# Minibinder design review: a Rhodothermus marinus DNA polymerase beta domain

The binder covered a largely helical surface of the DNA polymerase beta domain protein region from Rhodothermus marinus, where nonpolar side chains lay among acidic and basic ones.

Target sequence: MDPLLSDREALMARLRPVLEARPEVVFALLFGSVARGQATPLSDVDVGIYTEQPLDLPELGGLVNELEQVAGRPVDVVELREALEQWPALAYEAVAHGKLIFCRDEDRWVDFKCRTFLAYFDTEPLRRMMRDAFLERLKKGQLAERRYAGIPPSS

Starting 84-residue minibinder: MDPFVKRIFELYARGEVSVESALKLAAFFFALYNPGVTEEQAERLLRALERNKDRFREAKEAGADADEMLRIFQEIWEEVLAEQ

At the outset, the binder's first helix lay against target Val110 and Cys114, its second covered Phe117 and Leu118, and its third reached Leu126 and Phe134. All structures, gains, losses and neutral results described here were computed rather than measured.

## 1. V17A

V17A, in the loop after the binder's first helix, ranked higher than the starting design and became the current lead. Alanine rested on target Leu118 as valine had, while binder Pro3 gained target Val110 and binder Ala42 left target Phe134. The smaller side chain may have let the neighboring helices settle more comfortably.

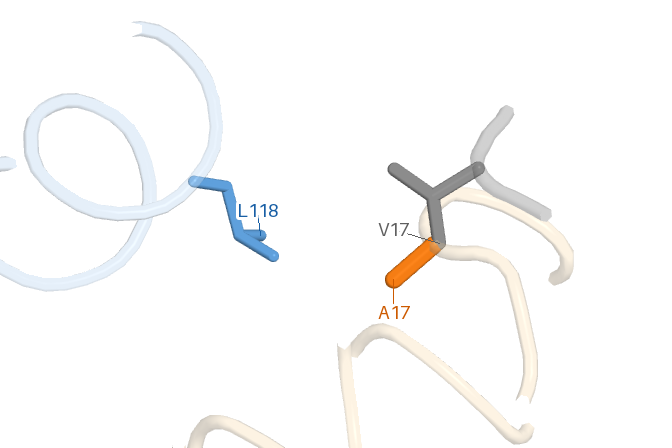
V17A beside target Leu118, with the old side chain gray, the new one orange and target residues blue. Dashes in these pictures mark polar contacts in a single prediction; a bond that most other predictions lack is treated as absent in the text.

## 2. L32E

L32E, in the second helix, was predicted to strengthen binding and was kept. Leucine had only grazed target Ala133 and Arg137, whereas glutamate formed a salt bridge with Arg137. The binder shifted and its Phe28 lost target Leu126 and Met129, but the charge pairing apparently outweighed that loss.

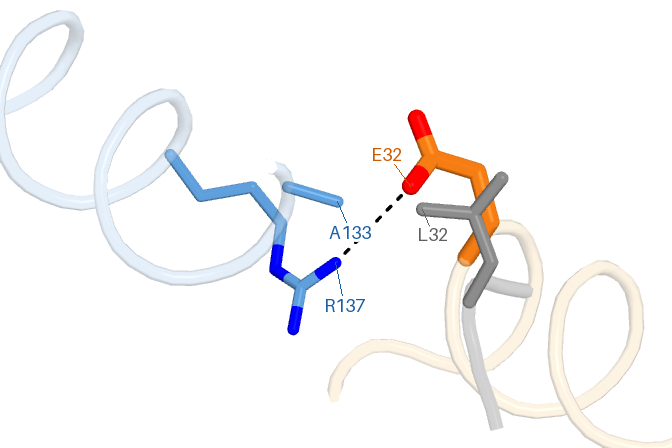
L32E with target Ala133 and Arg137.

## 3. F29Y

The F29Y candidate was expected to be a much weaker binder and was set aside. Phe29, in the second helix, had nestled against target Lys113, Cys114 and Phe117, and tyrosine retained only Phe117. In the altered pose, binder Ile8 also lost target Cys114, and binder Phe28 lost target Phe117. The added hydroxyl probably fitted poorly in this snug site.

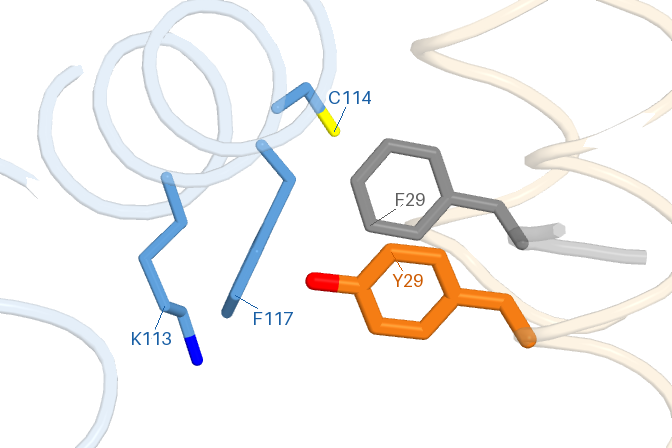
F29Y with target Lys113, Cys114 and Phe117.

## 4. R7E/F29M

R7E/F29M ranked far lower than the current lead. Arg7, in the first helix, had formed salt bridges with target Asp107 and Asp111 and a hydrogen bond to the Asp107 backbone. Glutamate preserved the packing on Val110, Asp111 and Cys114 but put negative charge beside Asp111. Binder Met29 touched target Lys113 and Phe117 and missed Cys114. Repulsion and looser packing could both have contributed.

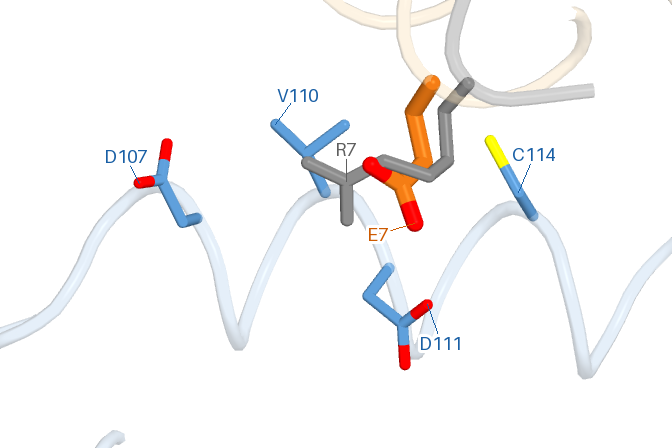
R7E with target Asp107, Val110, Asp111 and Cys114.

## 5. R7M

R7M was expected to hurt binding and was dropped. Methionine still lay across target Val110, Asp111 and Cys114, but could not reproduce arginine's salt bridges or hydrogen bond. New contacts from binder Phe28 and Ala31 did not compensate, suggesting that arginine's charged tip mattered beyond the packing of its long stem.

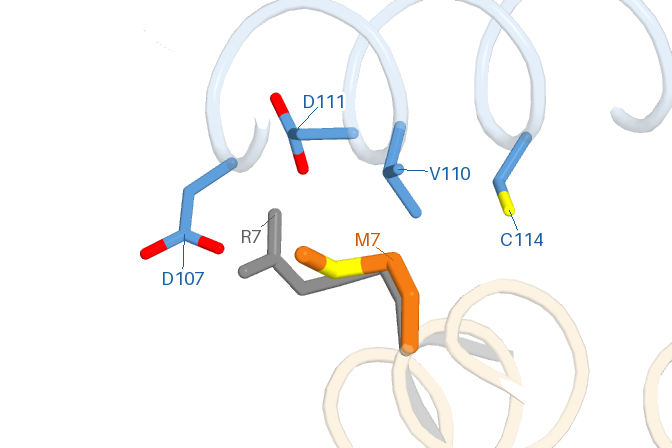
R7M with target Asp107, Val110, Asp111 and Cys114.

## 6. F4D

F4D, in the first helix, was predicted to weaken binding, so the current lead stood. The ring had covered target Val110, Lys113 and Cys114. Aspartate reached only Lys113, forming a salt bridge, and binder Phe29 slipped off target Cys114. The new charge pair seemed a poor exchange for nonpolar coverage.

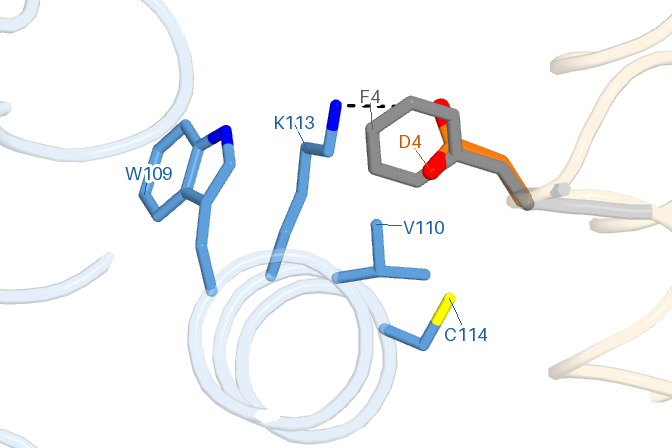
F4D with target Trp109, Val110, Lys113 and Cys114.

## 7. F4M/R7V

Together, F4M/R7V were expected to hurt greatly, and neither was kept. Binder Met4 lost target Val110, while binder Val7 touched Val110 and Cys114 but gave up the links to Asp107 and Asp111. Binder Phe29 again left target Cys114. Packing and charge pairing suffered together, so neither replacement could take the whole blame.

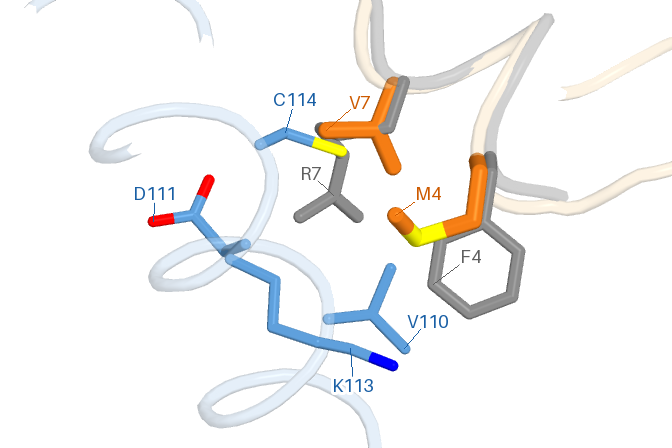
F4M/R7V with target Val110, Asp111, Lys113 and Cys114, the old binder overlaid on the new pose.

## 8. A27L

A27L, in the second helix, ranked about level with the current lead and was not adopted. The pose moved, but neither side chain made lasting contact with the target, so the extra bulk apparently had nothing to engage.

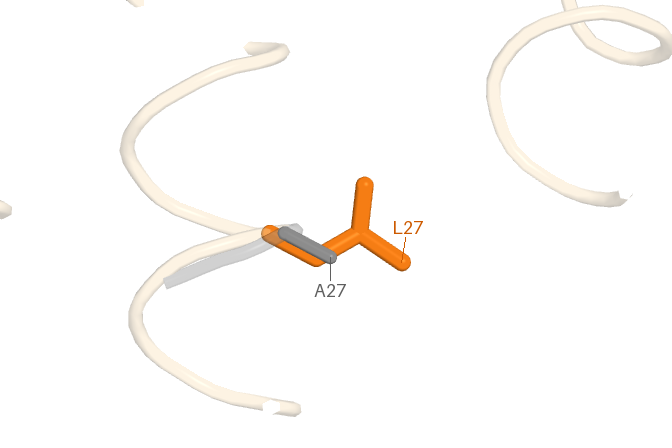
A27L, with the old binder overlaid on the new pose and no target residue near enough to draw.

## 9. E32L/K53M

E32L/K53M was expected to give a weaker binder and was discarded. Restoring leucine exchanged the salt bridge to target Arg137 for glancing contact with Ala133 and Arg137, although binder Phe28, Ala31 and Ala42 gained contacts. Position 53, in the third helix, engaged the target in neither form. The lost bridge was the likelier cause, in line with candidate 2.

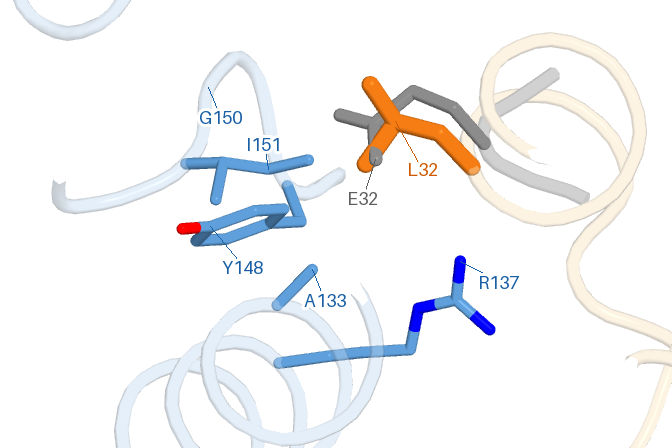
E32L with target Ala133, Arg137, Tyr148, Gly150 and Ile151.

## 10. S21W/A26S

S21W/A26S, both in the second helix, were expected to help and were carried forward. Binder Ser21 had scarcely reached target Leu118 and Asp122, whereas tryptophan spread over Phe121, Arg131 and Leu135. Binder position 26 had no steady contact before or after. As the pose changed, binder Glu32 gained a salt bridge to target Lys113, and binder Leu25 lost target Phe121. The broad indole ring plausibly drove the gain, but neither replacement was tried alone.

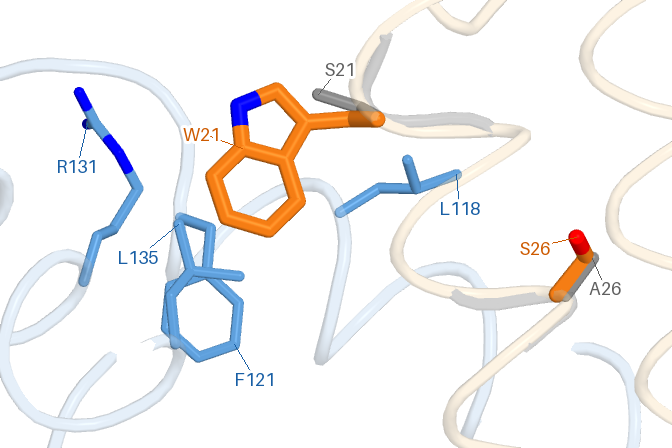
S21W/A26S with target Leu118, Phe121, Arg131 and Leu135, the old binder overlaid on the new pose.

## 11. I76V

I76V left predicted binding essentially unchanged, and the current lead kept isoleucine. This fourth-helix position made no persistent target contact with either residue, which probably explains why removing a methyl group mattered little.

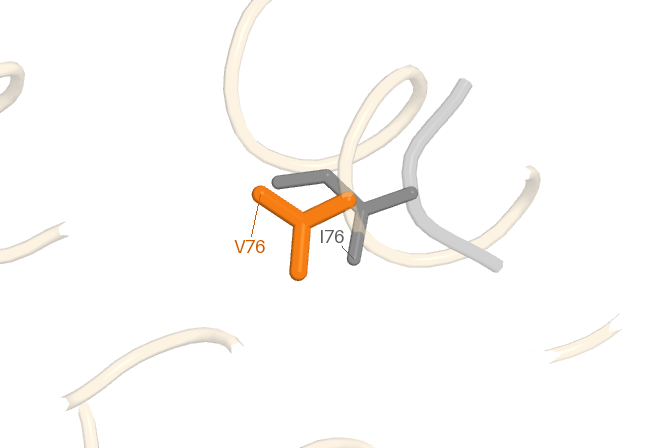
I76V, with no target residue near enough to draw.

## 12. F4Y/R7A

F4Y/R7A ranked far lower and was rejected. Binder Phe4 and Arg7 had both covered target Val110 and Cys114, with Arg7 also pairing with Asp107 and Asp111. This candidate could not be placed reliably, so its contacts were unknown. Alanine cannot form salt bridges, and the tyrosine hydroxyl may have added a further cost.

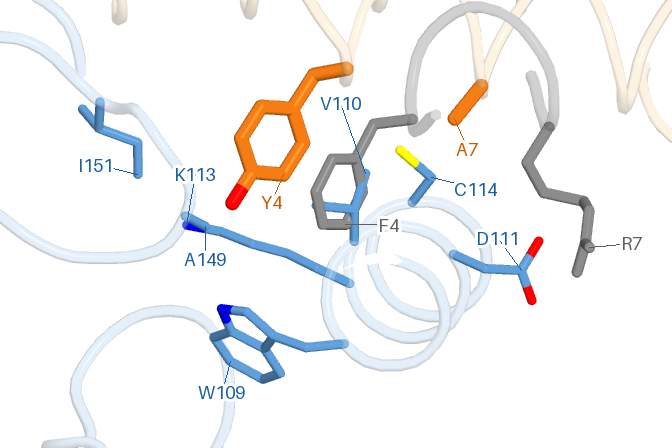
F4Y/R7A with target Trp109, Val110, Asp111, Lys113, Cys114, Ala149 and Ile151.

## 13. L25W

L25W was predicted to weaken binding sharply and was not retained. Leu25, in the second helix, had sat on target Phe117 and Leu118. No trustworthy arrangement emerged with tryptophan, which may have been too large for a position already fitted against the target.

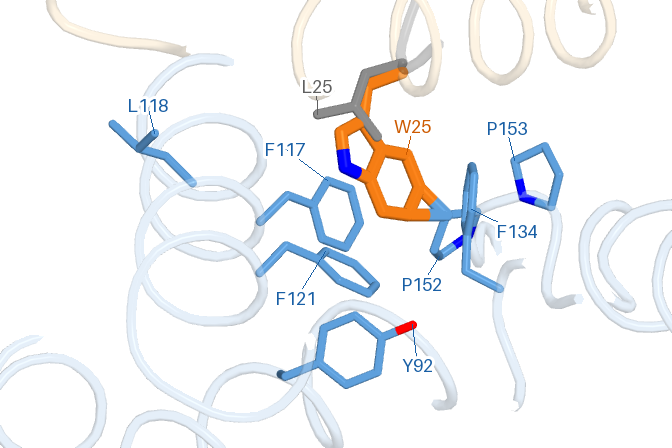
L25W with target Tyr92, Phe117, Leu118, Phe121, Phe134, Pro152 and Pro153.

## 14. A17V

The reversion A17V ranked far lower, so alanine stayed. Valine still touched target Leu118, but the binder moved: its Ile8 lost Leu118, and its Leu11 lost Arg115 and Leu118. Meanwhile its second helix gained contacts with target Phe121 and Leu126. Read alongside candidate 1, this suggested that a small loop residue helped the first helix seat closely.

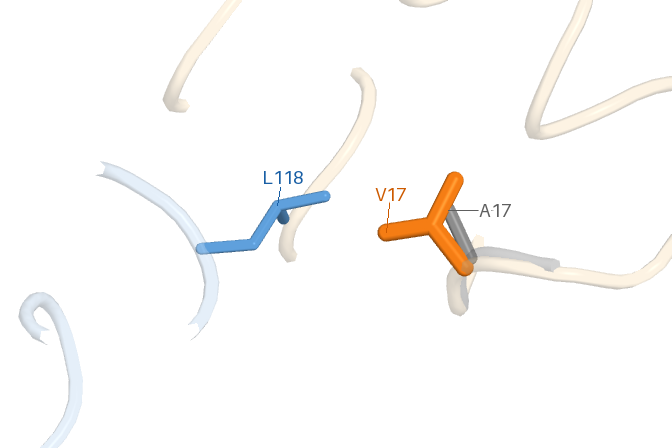
A17V with target Leu118, the old binder overlaid on the new pose.

## 15. V19T/K60Y

The V19T/K60Y candidate was expected to be a stronger binder and became the current lead. Neither position 19 in the second helix nor position 60 in the third touched the target consistently, before or after. The contacts did not explain the gain or show which replacement mattered.

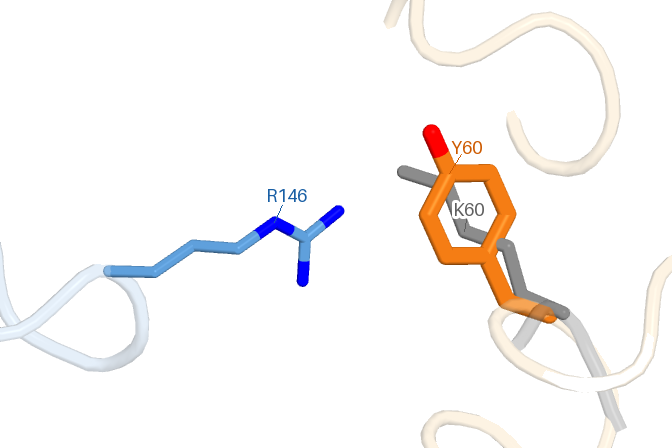
K60Y with target Arg146, the old binder overlaid on the new pose.

## 16. R7I/L25I

R7I/L25I was expected to hurt severely and was set aside. Its placement on the target was uncertain. Isoleucine at binder position 7 could not maintain the salt bridges to target Asp107 and Asp111. At position 25, branching nearer the backbone may have spoiled the fit on target Phe117 and Leu118, though that replacement was never isolated.

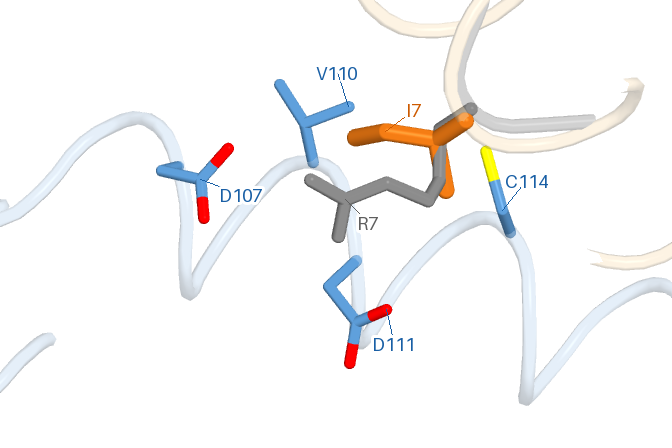
R7I with target Asp107, Val110, Asp111 and Cys114, the candidate overlaid on the earlier design's pose.

## The final design and what this target favors

The best design was candidate 15, which carried V17A/V19T/S21W/A26S/L32E/K60Y and ranked far higher than the start.

Final sequence: MDPFVKRIFELYARGEASTEWALKLSAFFFAEYNPGVTEEQAERLLRALERNKDRFREAYEAGADADEMLRIFQEIWEEVLAEQ

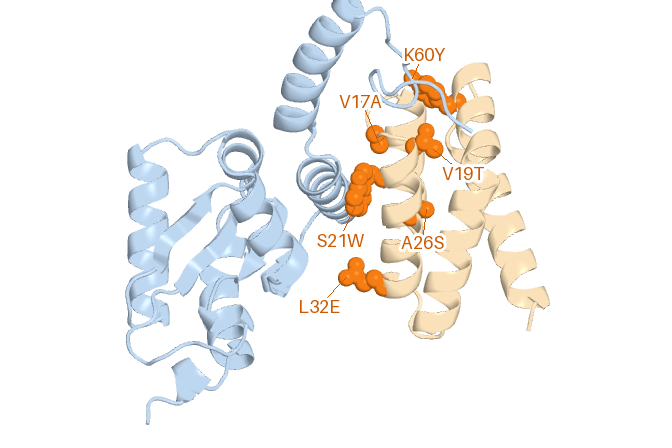
The final complex, with the target pale blue, the binder pale orange and side chains that differ from the start as orange spheres.

The confidently modelled final interface centered on target Val110, Cys114, Phe117 and Leu118, covered by binder Pro3, Phe4, Ile8, Leu11, Ala17, Leu25, Phe28 and Phe29. Here the predictions favored a close nonpolar fit: phenylalanine at binder positions 4 and 29, leucine at 25 and a small alanine at 17. They also favored binder Trp21, introduced with Ser26, which finally rested on target Phe121 and Asp122.

Around that core, the predictions favored complementary charges. Binder position 7 suited arginine, facing target Asp107 and Asp111. Position 32 suited glutamate, which paired first with target Arg137 and in the final model with Lys113. Binder Glu16 bridged to target Arg115 and binder Ser18 hydrogen-bonded to target Asp122, though neither was varied.

The predictions argued against removing the binder's charge at 7 or 32, and against aspartate at 4, valine at 17, tryptophan at 25 or tyrosine at 29. Extra bulk appeared acceptable where a side chain had hardly reached the target, but was best avoided where the fit was already close.